Biochemist: How does a helical minibinder grip a surface made largely of strands and loops, with small nonpolar side chains and exposed backbone? That is the problem at this site on an acyl-CoA thioester hydrolase from Alphaproteobacteria.

The target sequence is: MRFPVPLNAVVAHRWHCDHFGHLNARHYAAAFDDAIFIFWSQAGVEVPPPGQPGVIPVTAQLKIEYRSEVTAGEVLAISGQPARIGGKSVTLALTMQEAATGRTVATCEVVEVFFDALARQSVPVPDPVRVALQGAG

The 72-residue binder starts as: SKERKKQRIEMRKEYIEQLKEVIRKLKKIIKKREKEKDKSEEHIEILANRKELLEFVEKMLKENEKKLKASQ

Co-folded model of the target and the binder:
């Protein structure tokens, strides 16, 4: 994978803004959450069907820094890369920019832990995933 | 259940419309930047990044349209 990779793009809708015209914090979080899912899809992670074996990443920690307000009609672009690859976890660094100006409006650091879907236990980062993340070069 | 499947179909339709709006706005942003005389490395990098983003969103739209068709 080549980094930083585009992960999500959304329009700030007026009905998602407060009465001051600013995008509600939960919609920043929702856009980052979708970006995390898309990241793993690009890294070759497939969500197993219910009741089937598989290894899935689970969000253990999510830290959002809100850097500026977003108003209705702005396009938000999210990109990201792995910041650290551990034994059982990966830390992702995500950036949200206003697309017209390039202004950074928020950042997100997320710790994703790999779990066995059936056993409900943490497991090492799968080798194919580790290879995909290391291919950014 | 049938009810959850119907909800997923409606959510996908809404997401497709959101992607179309993003594409429309991105094309406007890119076109406006292409007309600017700014030759800085920052301008060139931002323009290239937005073109890459547009390609990404267009791919997401196609994938979601295919999944919608398959679910109906």
């Amino acid at each position: 994978m080549r980094f930083p990779v585009p992960l999500n793009a959304v329009v700030a809708h007026r009905w998602h803004c407060d009465h001051f015209g600013h995008l509600n914090a939960r919609h920043y979080a929702a856009a980052f959450d979708d970006a995390i899912f898309i990241f793993w899809s690009q890294a070759g992670v497939e969500v197993p069907p219910p009741g089937q074996p598989g290894v899935i990443p689970v969000t253990a920690q999510l830290k959002i820094e809100y850097r500026s307000e977003v108003t209705a009609g702005e396009v938000l672009a999210i990109s990201g890369q792995p910041a650290r690859i551990g034994g059982k976890s990966v830390t992702l660094a995500l950036t949200m920019q206003e697309a017209a100006t390039g202004r950074t409006v928020a950042t997100c650091e997320v710790v994703e832990v790999f779990f066995d879907a059936l056993a409900r236990q943490s497991v090492p980062v799968p080798d194919p995933v580790r290879v995909a993340l290391q291919g950014a070069g | 259940s049938k009810e959850r499947k119907k909800q997923r179909i409606e959510m996908r339709k809404e997401y497709i419309e959101q992607l179309k709006e993003v594409i429309r706005k991105l094309k406007k942003i890119i076109k406006k930047r292409e007309k600017e005389k700014d030759k800085s490395e920052e301008h060139i990098e931002i323009l290239a990044n937005r073109k890459e983003l547009l390609e990404f969103v267009e791919k997401m739209l196609k994938e979601n349209e295919k999944k919608l068709k398959a679910s109906q």

Structural biologist: Every structure and binding change here is computed, and none is measured. Each mutant is built on the working design, the best binder so far, and compared with it.

Biochemist: Is asparagine in place of Ile46, on the binder's second helix, likely to strengthen binding?

Structural biologist: No, the prediction is weaker binding, so isoleucine stays. Ile46 grazes target Thr101, whereas asparagine makes no lasting contact. Even this light nonpolar touch may be useful.

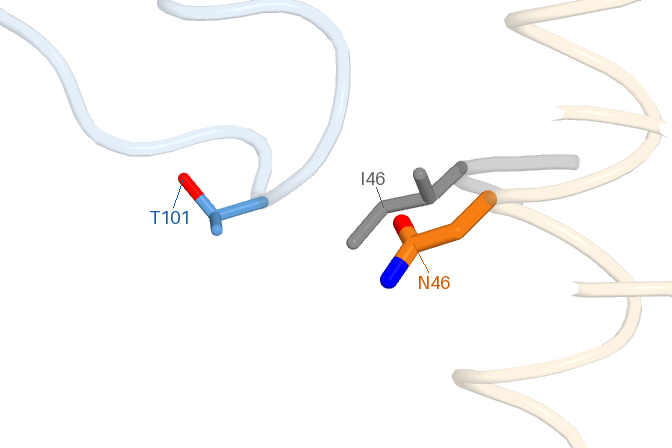
Asparagine in place of binder Ile46 near target Thr101, with the old side chain gray, the new one orange and the target blue. Only one of the repeated predictions is pictured each time, with dashes for its possible hydrogen bonds; only those that persist from model to model count as bonds in the text.

Biochemist: Are asparagine in place of Leu26 and isoleucine in place of Arg50 expected to increase affinity?

Structural biologist: No, a large decrease is expected, and both are dropped. Leu26, on the first helix, brushes target Val75 and Ala99. Arg50, on the second, rests against that alanine and hydrogen-bonds to its backbone and to target Gln97. Isoleucine's side chain cannot form such bonds, but the mutant has no reliable placement on the target, and either substitution could be responsible.

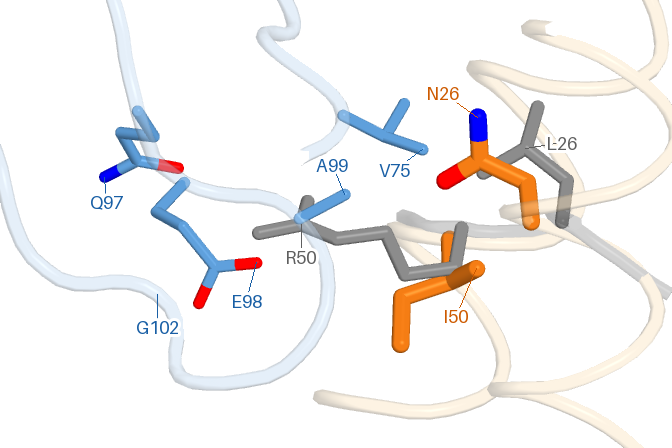
Asparagine in place of Leu26 and isoleucine in place of Arg50, overlaid on the earlier pose near target Val75, Gln97 and Ala99.

Biochemist: How would methionine in place of Lys25 change engagement with the target?

Structural biologist: It greatly weakens predicted engagement, so lysine stays. From the first helix, Lys25 lies against target Val11 and Val75, while the mutant finds no convincing bound arrangement. Methionine is also long and flexible, so I infer that lysine's charged tip matters, though these contacts do not show why.

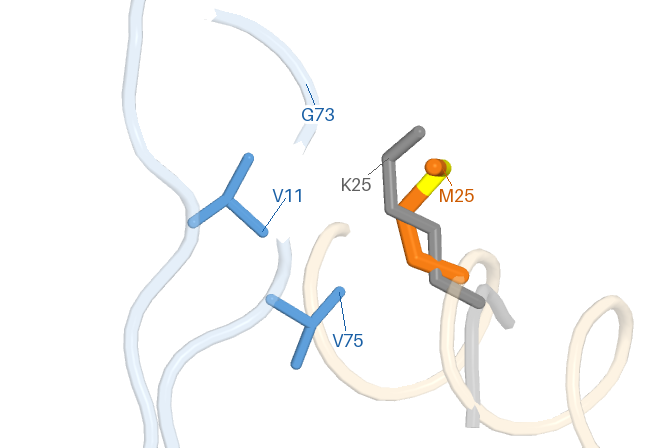
Methionine in place of Lys25, beside target Val11, Gly73 and Val75.

Biochemist: True or false: with glutamate in place of Val22 and proline in place of Met60, the mutant binds less tightly.

Structural biologist: True, far less tightly in the prediction, and neither is kept. Val22, on the first helix, sits against target Ala9 and Val10, and Met60, on the second, just reaches target Ile38. The mutant's position is uncertain. Glutamate may bring charge into a nonpolar patch, and proline may disrupt the helix, but I cannot separate the effects.

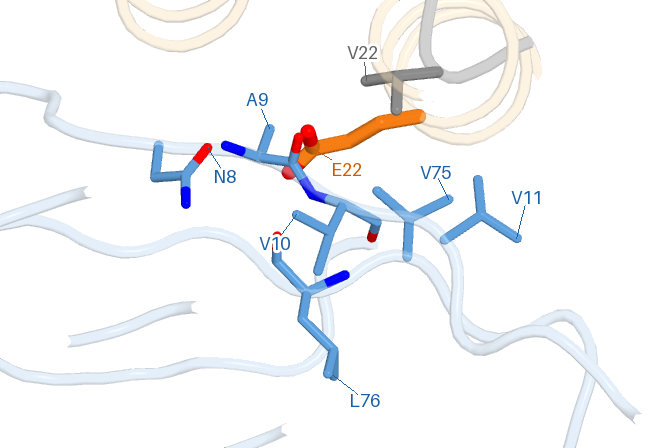
Glutamate in place of Val22, overlaid on the earlier pose near target Ala9, Val10 and Val11.

Biochemist: With arginine in place of both Lys25 and Val57, does the binder lose affinity?

Structural biologist: Yes, predicted affinity falls, so the working design stands. Arg25 keeps lysine's contacts and adds a hydrogen bond to the backbone of target Gly73. Val57 only skims target Ala9, whereas Arg57 bonds to target Asn8 and the Leu7 backbone. However, binder Phe56 comes away from target Pro6 and Leu7, and that lost packing may outweigh the new bonds.

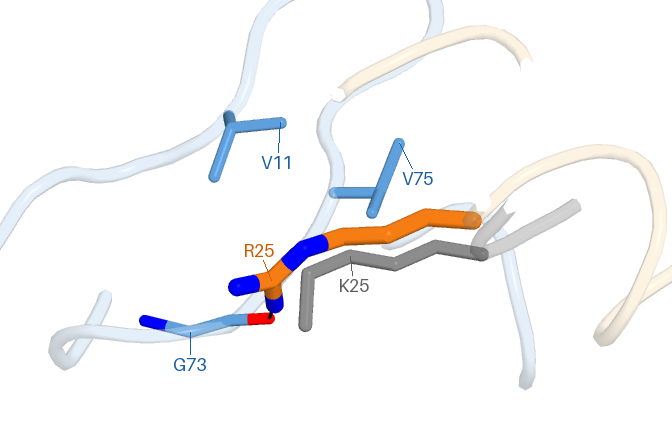
Arginine in place of Lys25, beside target Val11, Gly73 and Val75.

Biochemist: Tell me whether lysine in place of Glu42, with alanine in place of Lys62, leaves binding better or worse.

Structural biologist: Better, by prediction, and both enter the working design. Neither of these second-helix positions makes steady contact with the target before or after, so the contacts do not explain the gain.

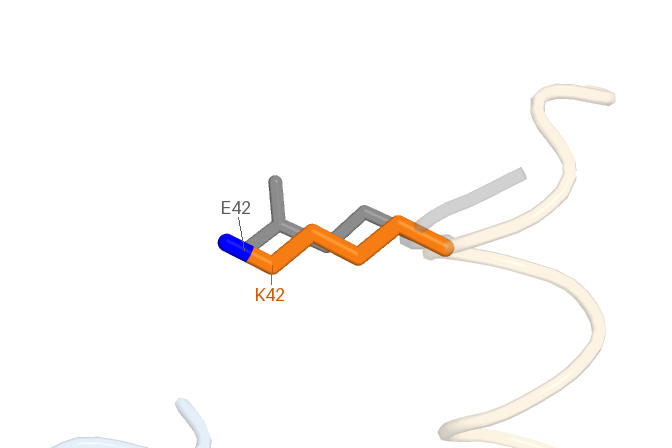
Lysine in place of Glu42, with no target residue close enough to draw.

Biochemist: Are asparagine in place of Glu21 and valine in place of Ile29 likely to strengthen binding?

Structural biologist: No, modelled binding is much weaker, and both are discarded. On the first helix, Glu21 leans on target Val11, and Ile29 fits against target Val75, Ala99 and Ala100. Both replacements are shorter and may fail to reach, but the mutant cannot be placed well enough to tell.

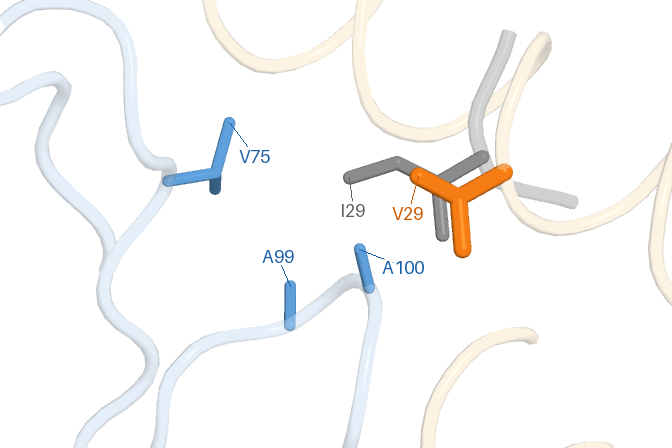
Valine in place of Ile29, near target Val75, Ala99 and Ala100.

Biochemist: Would you expect higher affinity from asparagine in place of Gln18 and alanine in place of Glu41?

Structural biologist: Yes, an increase is expected, and both carry forward. Gln18, on the first helix, hardly reaches target His13. The shorter Asn18 hydrogen-bonds to the backbone of target Ala9 and Val11 and rests on Val10; an amide suits an exposed strand because it can both donate and accept. Binder Tyr15 also gains a bond to target Asn8, although binder Ile29, Leu53 and Phe56 lose some packing. Position 41 stays off the interface, but the pairing leaves the credit unsettled.

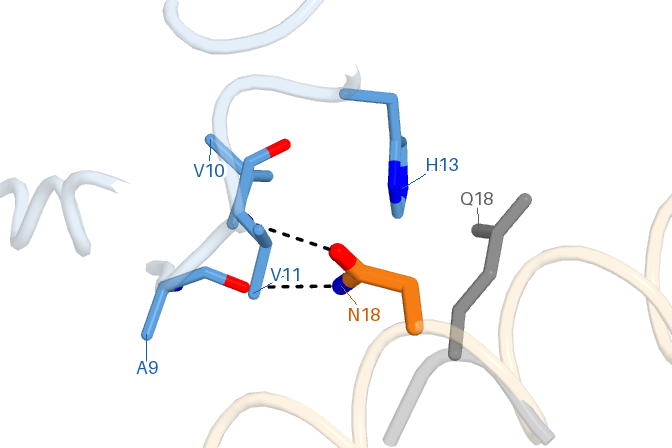
Asparagine in place of Gln18, alongside target Ala9, Val10, Val11 and His13.

Biochemist: How would valine in place of Leu19, with arginine in place of Lys25, change engagement?

Structural biologist: Predicted engagement weakens sharply, so neither stays. Val19 loses leucine's light touch on target Ala9, while Arg25 again bonds to the target's Gly73 backbone. Binder Tyr15 loses its bond to target Asn8, and binder Asn18 lets go of target Ala9 and Val10. The first helix may be sitting less well along the strand.

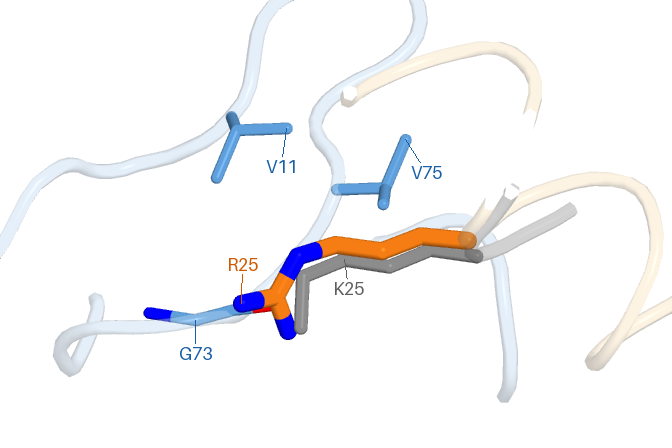
Arginine in place of Lys25, with target Val11, Gly73 and Val75.

Biochemist: True or false: alanine in place of Leu19, alone, makes binding less tight.

Structural biologist: True, computed binding is weaker, and leucine remains. The touch on target Ala9 disappears again, as do the contacts of binder Tyr15 with target Asn8 and binder Asn18 with target Val10. New contacts from the second helix do not compensate. Leucine's bulk may support its neighbours, which would fit both smaller replacements.

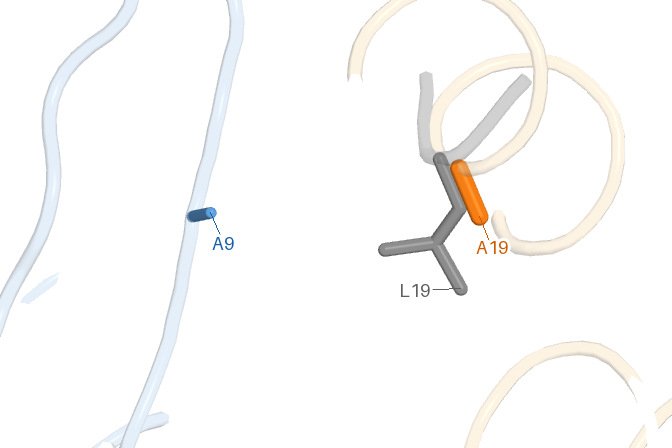
Alanine in place of Leu19, near target Ala9.

Biochemist: Does the mutant with alanine in place of Glu17 lose affinity?

Structural biologist: No, predicted affinity is about the same, and the working design is unchanged. Neither side chain at this first-helix position holds a contact with the target.

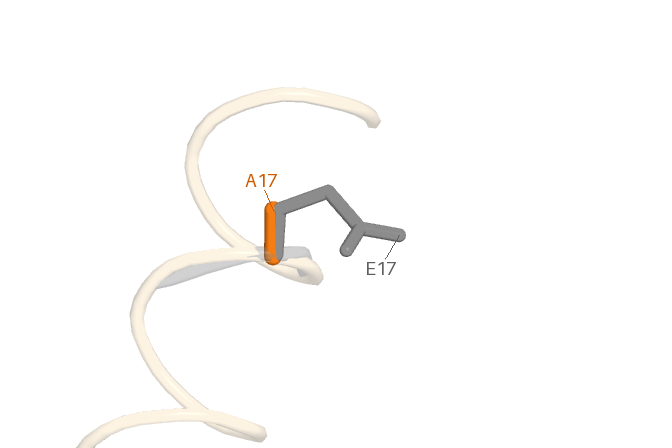
Alanine in place of Glu17, with no target residue near enough to show.

Biochemist: Does asparagine in place of Arg50 leave binding better or worse?

Structural biologist: Better in the prediction, and it is adopted. Asn50 gives up arginine's packing against target Ala99 but keeps the hydrogen bond to its backbone, and binder Ile46 now settles against target Thr101. A compact polar side chain may satisfy this loop with less flexibility to lose on binding.

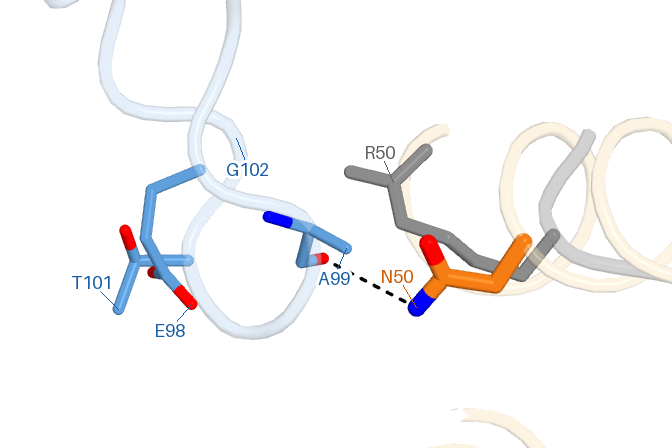
Asparagine in place of Arg50, by target Glu98, Ala99, Thr101 and Gly102.

Biochemist: Are isoleucine in place of Lys25 and leucine in place of Phe56 likely to strengthen binding?

Structural biologist: No, they are predicted to weaken it greatly, and both are rejected. Ile25 keeps target Val11 and Val75 but loses Gly73. Leu56, on the second helix, keeps target Pro6 and Leu7 but loses Asn8. Binder Asn18 and Met60 also lose packing on target Val10 and Ile38, respectively. Shorter reach at either substituted position could be the cause.

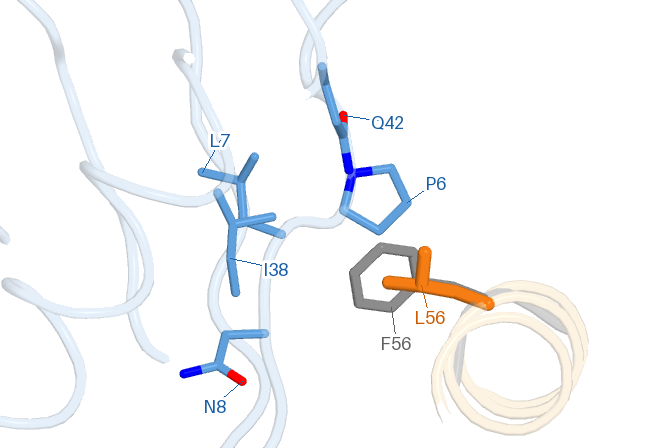
Leucine in place of Phe56, among target Pro6, Leu7, Asn8, Ile38 and Gln42.

Biochemist: Is isoleucine in place of Phe56, by itself, expected to increase affinity?

Structural biologist: No, a large drop is expected, so phenylalanine stays. Its ring spans target Pro6, Leu7 and Asn8, whereas isoleucine reaches only Pro6. Binder Tyr15 and Asn18 also lose hydrogen bonds to that strand. This stretch seems to need a broad, flat surface, which neither isoleucine nor leucine supplies.

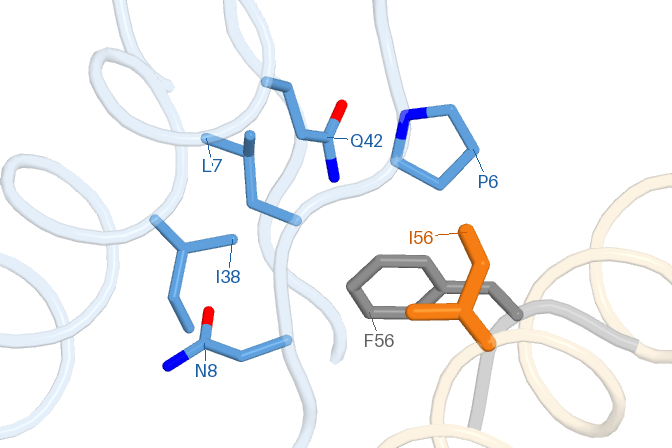
Isoleucine in place of Phe56, among target Pro6, Leu7, Asn8, Ile38 and Gln42.

Biochemist: What would leucine in place of Asn18 and tryptophan in place of Val22 do to engagement?

Structural biologist: They severely weaken modelled engagement, and neither is retained. No dependable bound structure emerges. Leucine cannot reproduce asparagine's bonds to the target backbone, and tryptophan may be too large where valine meets target Ala9 and Val10, but neither idea is tested alone here.

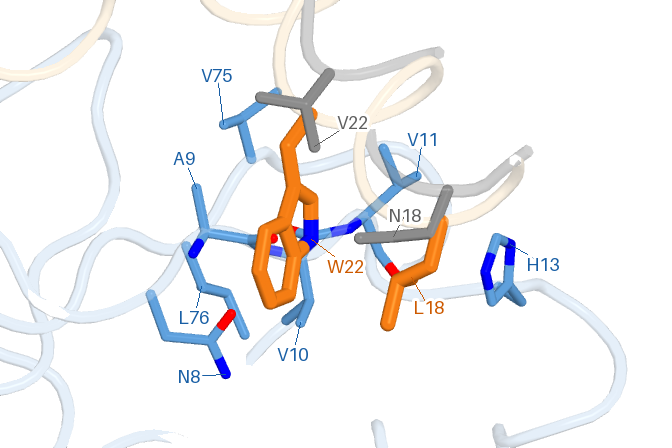
Leucine in place of Asn18 and tryptophan in place of Val22, overlaid on the earlier pose near target Ala9, Val10 and Val11.

Biochemist: True or false: isoleucine in place of Glu21, with tryptophan in place of Ile29, loosens binding.

Structural biologist: False; predicted binding is roughly equal, and the working design stands. Ile21 meets target Val11 as glutamate does. Trp29 keeps target Ala100 and trades Val75 for Ala99, while binder Val22 picks up target Val75. The packing seems to be redistributed with little net effect.

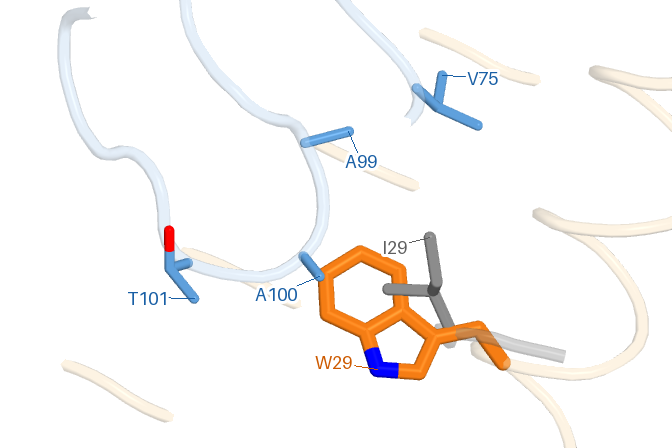
Tryptophan in place of Ile29, near target Val75, Ala99, Ala100 and Thr101.

Biochemist: Does alanine in place of Asn18 cost affinity?

Structural biologist: No, computed affinity is roughly preserved, though asparagine stays. Alanine loses the contacts with target Ala9, Val10 and Val11, and binder Tyr15 and Lys25 release target Asn8 and Gly73. Meanwhile, binder Leu53 gains target Ala9 and binder Phe56 gains target Ile38. That packing may compensate, so asparagine's hydrogen bonds appear dispensable.

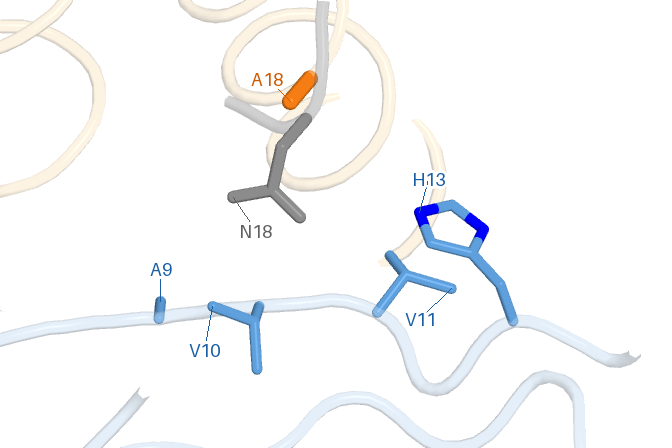
Alanine in place of Asn18, alongside target Ala9, Val10, Val11 and His13.

Biochemist: Tell me whether binding is better or worse with phenylalanine in place of Glu21.

Structural biologist: Worse, as modelled, so glutamate remains. The ring keeps target Val11 and adds His13, but binder Asn18 slips off target Val10. The bulky ring may disturb the fit nearby in a way that isoleucine does not.

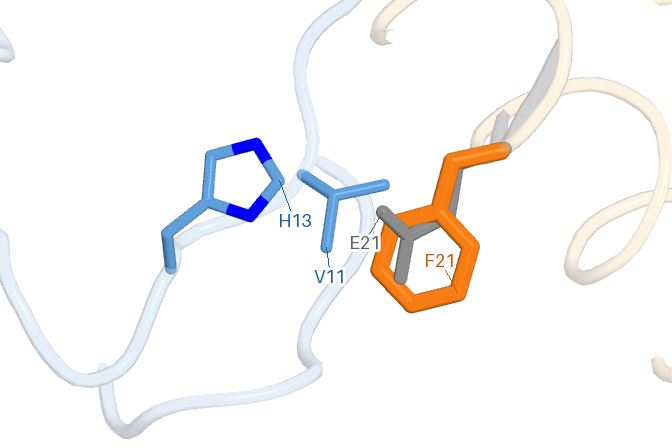
Phenylalanine in place of Glu21, beside target Val11 and His13.

Biochemist: Are isoleucine in place of Leu26 and glycine in place of Arg33 likely to strengthen binding?

Structural biologist: No, the prediction is about neutral, and neither is adopted. Position 26 shifts its faint touch from target Ala99 to Val75, and glycine loses arginine's bond to the backbone of target Ala100. New packing may offset this, with binder Val22 on target Val11 and binder Ile29 and Asn50 on target Ala99.

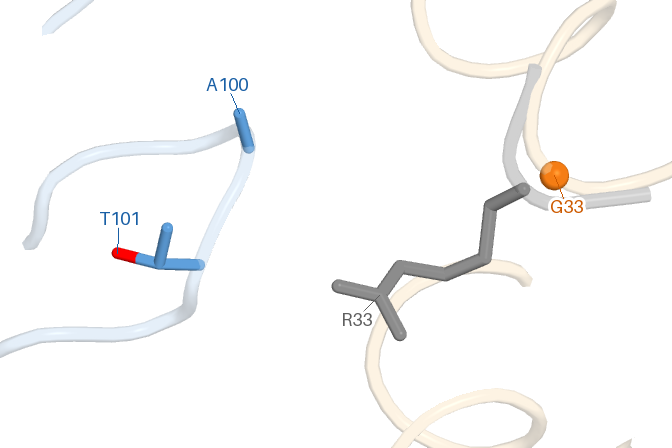
Glycine in place of Arg33, near target Ala100 and Thr101.

Biochemist: Which design comes out best overall?

Structural biologist: The one carrying Asn18, Ala41, Lys42, Asn50 and Ala62. It is predicted to bind far better than the start, with a confidently modelled interface.

Its sequence is: SKERKKQRIEMRKEYIENLKEVIRKLKKIIKKREKEKDKSAKHIEILANNKELLEFVEKMLAENEKKLKASQ

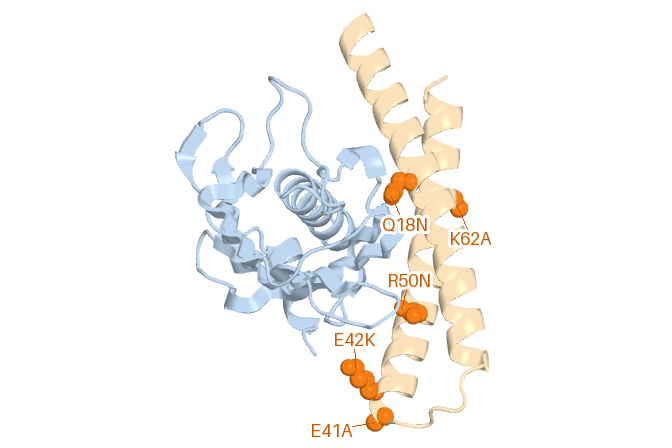
The whole final complex, with the target pale blue, the binder pale orange and side chains that differ from the start as orange spheres.

Biochemist: So what does this target want from a binder?

Structural biologist: Along the target strand from Pro6 to Val11, the predictions favor an aromatic ring at binder position 56, supporting leucine at 19 and probably a small nonpolar residue at 22. They favor lysine at 25, over target Val11, Gly73 and Val75. At the target loop from Ala99 to Thr101, they favor a compact hydrogen-bonding residue at 50, isoleucine at 46 and, judging only from paired substitutions, a sizeable nonpolar residue at 29. Binder Tyr15, Leu53 and Met60 complete the interface, while the hydrogen bonds from positions 18 and 33 look replaceable.

The predictions argue against shrinking Leu19, replacing Lys25, removing the ring at 56 or putting phenylalanine at 21. Less certainly, they discourage charge or bulk at 22 and proline in the second helix. They also suggest judging any added contact by what it displaces elsewhere along the interface.